User: The target is human nucleoredoxin-like protein 2 (NXNL2): MVDILGERHLVTCKGATVEAEAALQNKVVALYFAAARCAPSRDFTPLLCDFYTALVAEARRPAPFEVVFVSADGSSQEMLDFMRELHGAWLALPFHDPYRHELRKRYNVTAIPKLVIVKQNGEVITNKGRKQIRERGLACFQDWVEAADIFQNFSV

The starting nanobody is: QLQLVESGGGLVQPGGSLRLSCEASGFTFKDWAMGWYRQAPGKQRELVAFITYGGRTNYADSVKGRFTISRDNAKNTVYLQMNSLRPEDTAIYYCAAGMYTFVWPSGSHEVTFDYWGKGTPVTVSS

Structure prediction before any mutation:
Amino acid sequence: MVDILGERHLVTCKGATVEAEAALQNKVVALYFAAARCAPSRDFTPLLCDFYTALVAEARRPAPFEVVFVSADGSSQEMLDFMRELHGAWLALPFHDPYRHELRKRYNVTAIPKLVIVKQNGEVITNKGRKQIRERGLACFQDWVEAADIFQNFSV
Amino acid sequence: QLQLVESGGGLVQPGGSLRLSCEASGFTFKDWAMGWYRQAPGKQRELVAFITYGGRTNYADSVKGRFTISRDNAKNTVYLQMNSLRPEDTAIYYCAAGMYTFVWPSGSHEVTFDYWGKGTPVTVSS
């Protein structure tokens, strides 16, 4: 994972900066492509927040899972407001980091919201994360963690 | 199994009304756009209307002002109220469920429907 983000910094919704390598190592990573003014993104984001919260924030043994928001917003303020209003306690690429655009191209993102589940080396586990969450709920994470060759005890 | 079951179709005179219902089952999380397609004999299936989980609606030009789509999220049911029916509304009406997206480079809001009902026939004739 850190192979595609390892030298970068990520931000929290409160504006704190974290190193991507430290935050993402040994985790299943979901790249979340979305935007504040995109009505479909606003519909899906609360569902993703519920999913993340159940796996990470409210679990007795938190799952090895992290979300990295890759904003398609037109301004830093729109991005920050969106994160504060609807997002879970996950991470984002900084608005001014041009790598946001490179990731959209790398994963051929032509429609949003899009949730791409990746291994530590950036290889795609599934580009249908939104669909899988909608259809299977928390159960889909077990498939993702197995594909990522990451094993930990966690509560689902 | 994910299932969509339509009801409410039938035979009606021009100018009449029908209310279609579609009940969805087997869904785990609820971010589904729901909609109605129709297919007349010898024609391609066409979108009639959809409604997003958040309540946004979209209608084909041919039905605007006459048809109203609505949903009851607690019952996982979508409705199509069809008023002022015309003979050209004769078709099999299919319920569908799918994903609401914003698409590049077109810049359009679209629904990609993954699941379909068996359809309910509607005939409008004198």

Where do they meet?

Model: The binder's CDR1 and CDR2 face target helices carrying A39, F44, R130 and R134, while CDR3 also pairs its backbone with the target loop at T110 and I112. Numbering is sequential along each chain. All structures and outcomes here are computed, not measured.

User: Binder D31 rests against target F44 and R134 and forms a salt bridge with R130. Would you expect D to E at position 31 to help engagement?

Model: No, predicted engagement seems unaffected. E31 bridges to target R134 instead and touches L47, so either acid apparently serves. The starting design remains the parent, the best so far.

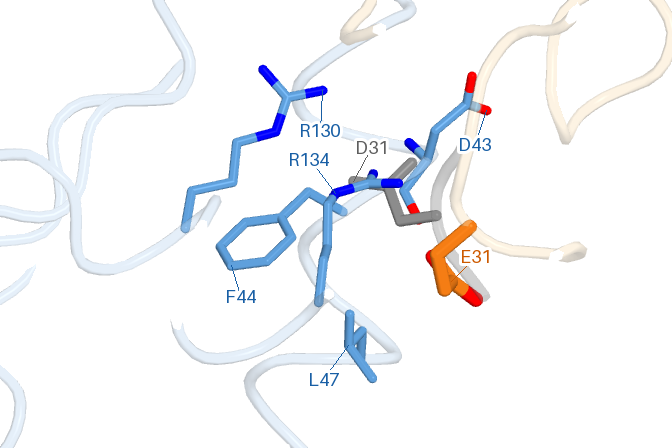
D to E at position 31, with the old side chain gray, the new one orange, and target residues including R130 and R134 blue. Each close-up shows one of several predicted models, with close polar atoms joined by dashes; the description keeps to bonds found in a majority of the models.

User: Binder T101 grazes target P40, A111, I112 and R130. Claim: a design with T to V at position 101 binds about as well as the parent. True or false?

Model: False; it is predicted to bind worse and has no reliable pose. Valine is similar in size, so threonine's hydroxyl may matter, though the contacts don't show how.

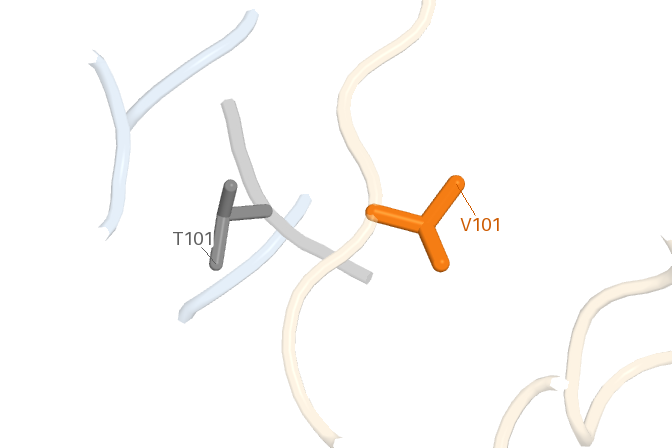
T to V at position 101, with the old binder laid onto the new pose.

User: Binder M99 lies against target R130, K131 and R134. What is your verdict on M to E at position 99: help, hindrance or neither?

Model: A large predicted help, and this becomes the parent. E99 still lies against target R130 and R134 and adds salt bridges to both. Its negative charge probably suits this basic patch better than neutral methionine.

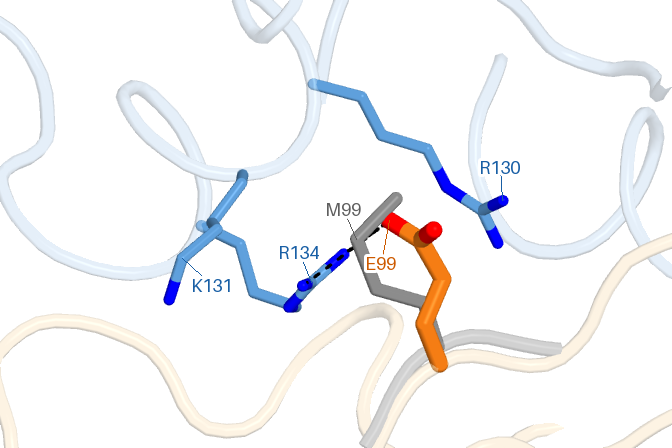
M to E at position 99, beside target R130, K131 and R134.

User: Binder H109 contacts target P40, and binder D114 brushes target K131. Are H to W at position 109 and D to W at position 114 likely to strengthen binding?

Model: No, they are predicted to weaken it greatly. No dependable pose emerges. Added bulk or the lost charge could be responsible, but neither substitution is tested alone.

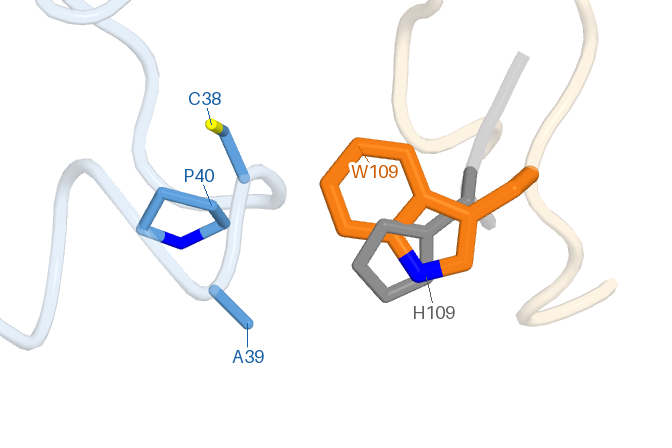
H to W at position 109 near target C38, A39 and P40, with the old binder laid onto the new pose.

User: Binder T28 skims target L47 and R134, while binder G54's backbone hydrogen-bonds to target D43. Is combining T to D at position 28 with G to R at position 54 deleterious?

Model: Yes, severely so in the prediction, and the pose is uncertain. Arginine may crowd the glycine's place, though the new aspartate could also be at fault.

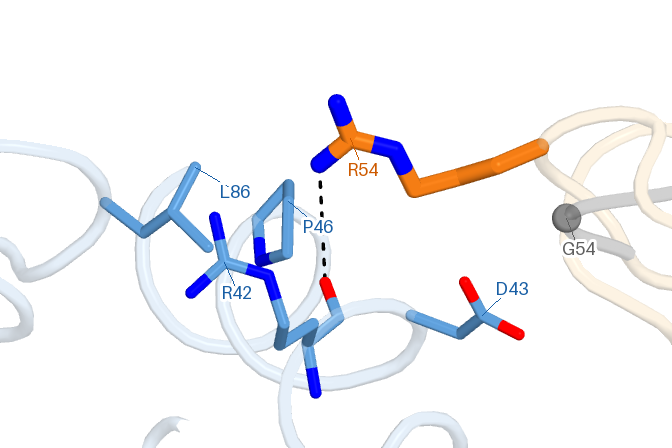
G to R at position 54, near target R42, D43, P46 and L86.

User: Binder W32 leans on target R134 and E135, and binder H109 on target P40. Will W to Y at position 32 plus H to Y at position 109 bind worse?

Model: No, it is expected to bind better, and both substitutions carry forward. Y32 keeps contact with target R134, and Y109 with P40, while binder E99 loses its bridge to R130. These contacts don't explain the gain.

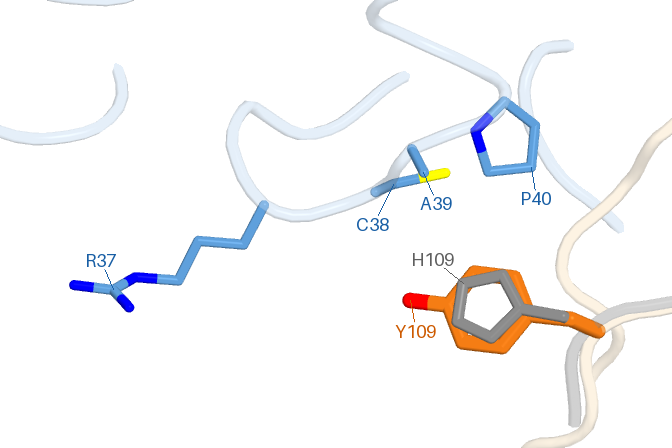
H to Y at position 109, beside target R37, C38, A39 and P40.

User: Starting from those tyrosines on target R134 and P40, would you expect Y to W at position 32 with Y to V at position 109 to help?

Model: No, predicted engagement falls sharply, with no trustworthy pose. Earlier parents accommodate W32, so suspicion falls on V109, which may be too short to replace a ring against target P40.

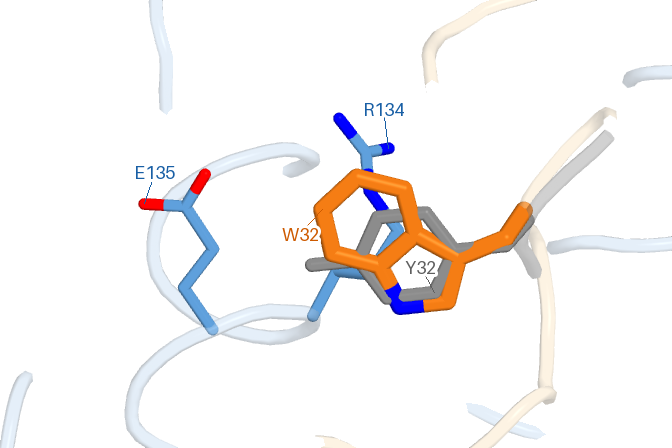
Y to W at position 32, beside target R134 and E135.

User: Binder K30 lightly touches target L47, D50 and R134; binder D31 contacts F44 and now bridges to R130 and R134. Claim: K to H at position 30 with D to F at position 31 leaves binding about equal. True or false?

Model: False; modelled binding is far worse. H30 finds no stable contact, and F31 lies against target L47 and R134 without salt bridges. Losing the acid plausibly contributes.

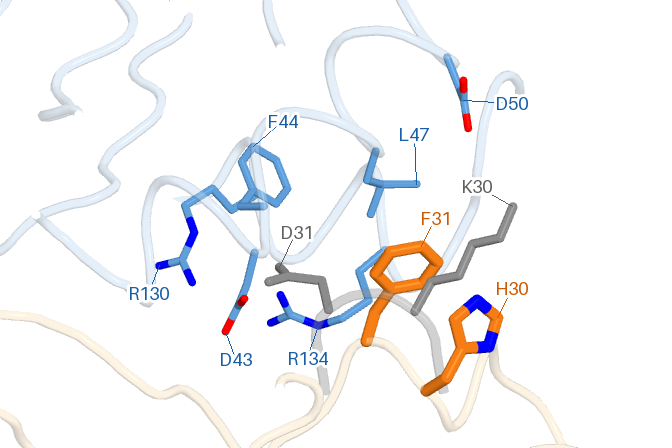
K to H at position 30 and D to F at position 31, near target L47, D50, R130 and R134.

User: And your verdict on D to T at position 31 alone, replacing that partner of target R130 and R134?

Model: A major predicted hindrance. T31 only hydrogen-bonds to target R134, and CDR2 loses contacts with target D43 and A39. Since glutamate is tolerated here, negative charge looks like the important feature.

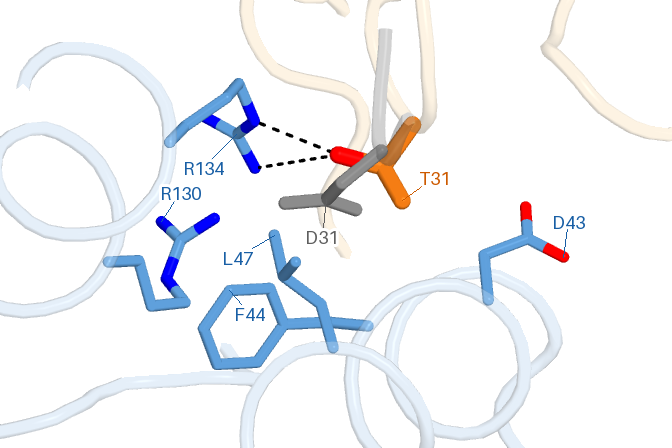
D to T at position 31, near target F44, R130 and R134.

User: Take the loosely touching K30 and salt-bridged D31 of the binder again. Is K to H at position 30 with D to Q at position 31 likely to strengthen binding?

Model: No, computed binding is much weaker. H30 has no lasting partner, and Q31 merely rests on target L47 and R134. Glutamine resembles an uncharged glutamate, which fits the charge explanation, although H30 may share the blame.

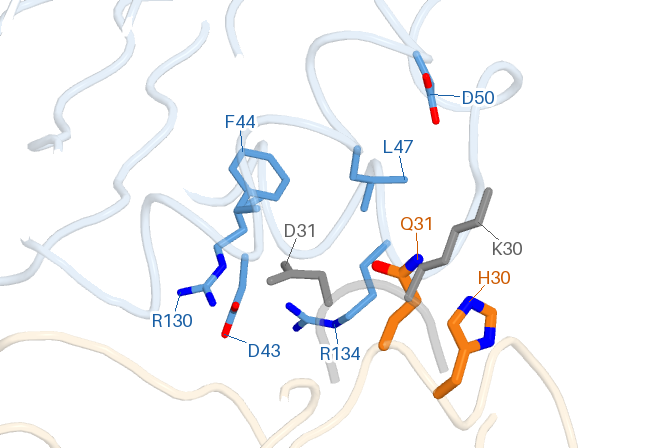
K to H at position 30 and D to Q at position 31, near target L47, D50, R130 and R134.

User: Binder K30 only grazes the target, while binder F102 touches target I112 and pairs with its backbone. Is K to R at position 30 with F to M at position 102 deleterious?

Model: No, it is predicted to be slightly advantageous, and becomes the parent. R30 bridges to target D50, touches L47 and hydrogen-bonds to the P46 backbone. M102 keeps the I112 contacts and adds target C38. Arginine's reach or methionine's flexibility could account for the gain.

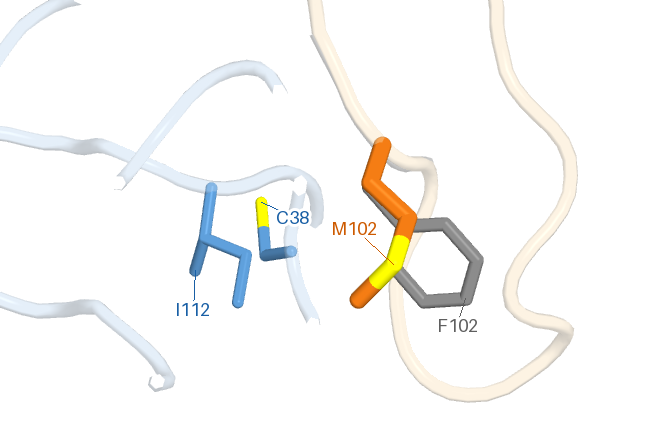
F to M at position 102, beside target C38 and I112.

User: Binder D31 still pairs with the target arginines, and binder R56 sits against target A39. Will D to F at position 31 with R to F at position 56 bind worse?

Model: Yes, worse in the prediction. F31 nestles among target D43, F44, L47 and R134, but F56 has no consistent contact, and binder R30 loses its bridge to D50. The added packing seemingly cannot repay these losses and the missing acid.

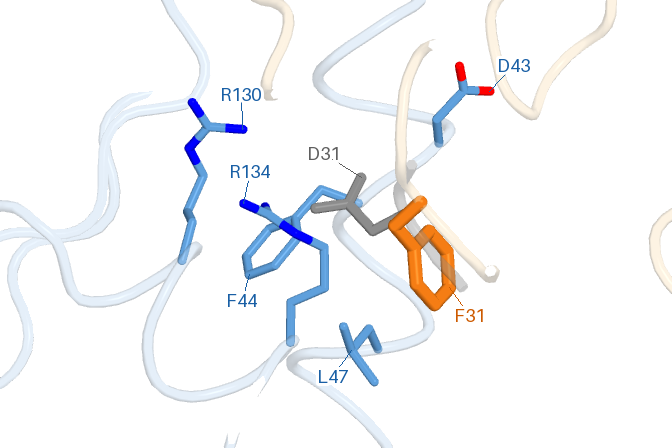
D to F at position 31, among target D43, F44, L47, R130 and R134.

User: Binder R30 engages target P46, L47 and D50. Would you expect R to M at position 30 to help?

Model: No, it is expected to hinder engagement. M30 retains only target L47, suggesting that arginine's salt bridge and hydrogen bond add something a nonpolar chain cannot.

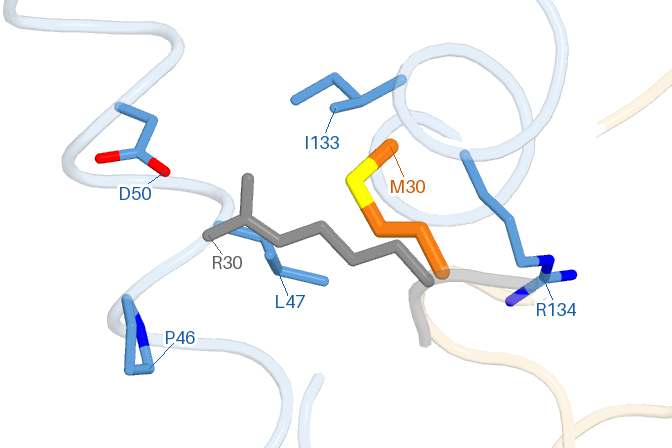
R to M at position 30, near target P46, L47 and D50.

User: Binder G54 bonds through its backbone to target D43. Claim: G to H at position 54 binds about as well as the parent. True or false?

Model: False; predicted binding is worse. H54 touches and hydrogen-bonds to target D43, but binder Y53 loses D43 and binder Y100 loses A39. A large side chain here may displace its neighbours, which would also fit the arginine design.

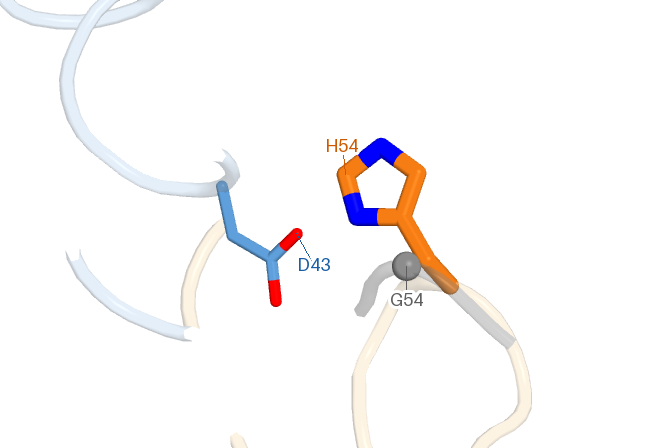
G to H at position 54, beside target D43.

User: Which design is best overall?

Model: The one carrying R30, Y32, E99, M102 and Y109, which has a confident modelled interface and is predicted to bind far better than the start: QLQLVESGGGLVQPGGSLRLSCEASGFTFRDYAMGWYRQAPGKQRELVAFITYGGRTNYADSVKGRFTISRDNAKNTVYLQMNSLRPEDTAIYYCAAGEYTMVWPSGSYEVTFDYWGKGTPVTVSS

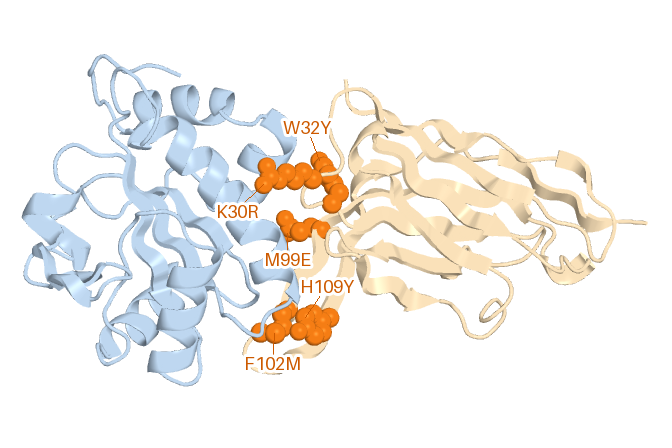
The final complex, with the target pale blue, the binder pale orange and side chains that differ from the start as orange spheres.

User: What does this target want from a binder?

Model: Above all, the predictions favor acids at binder positions 31 and 99, facing target R130 and R134. They also favor arginine at 30, reaching target D50, and glycine at 54, beside D43. Tyrosines at 32 and 109, against target R134 and P40, and methionine at 102, against C38 and I112, are supported only by paired substitutions. The best design also keeps the backbones of binder 102 and 104 paired with target I112 and T110.

The predictions argue against removing the charge at 30 or 31, adding bulk at 54, placing valine at 101 or probably 109, and putting tryptophans at 109 and 114 together.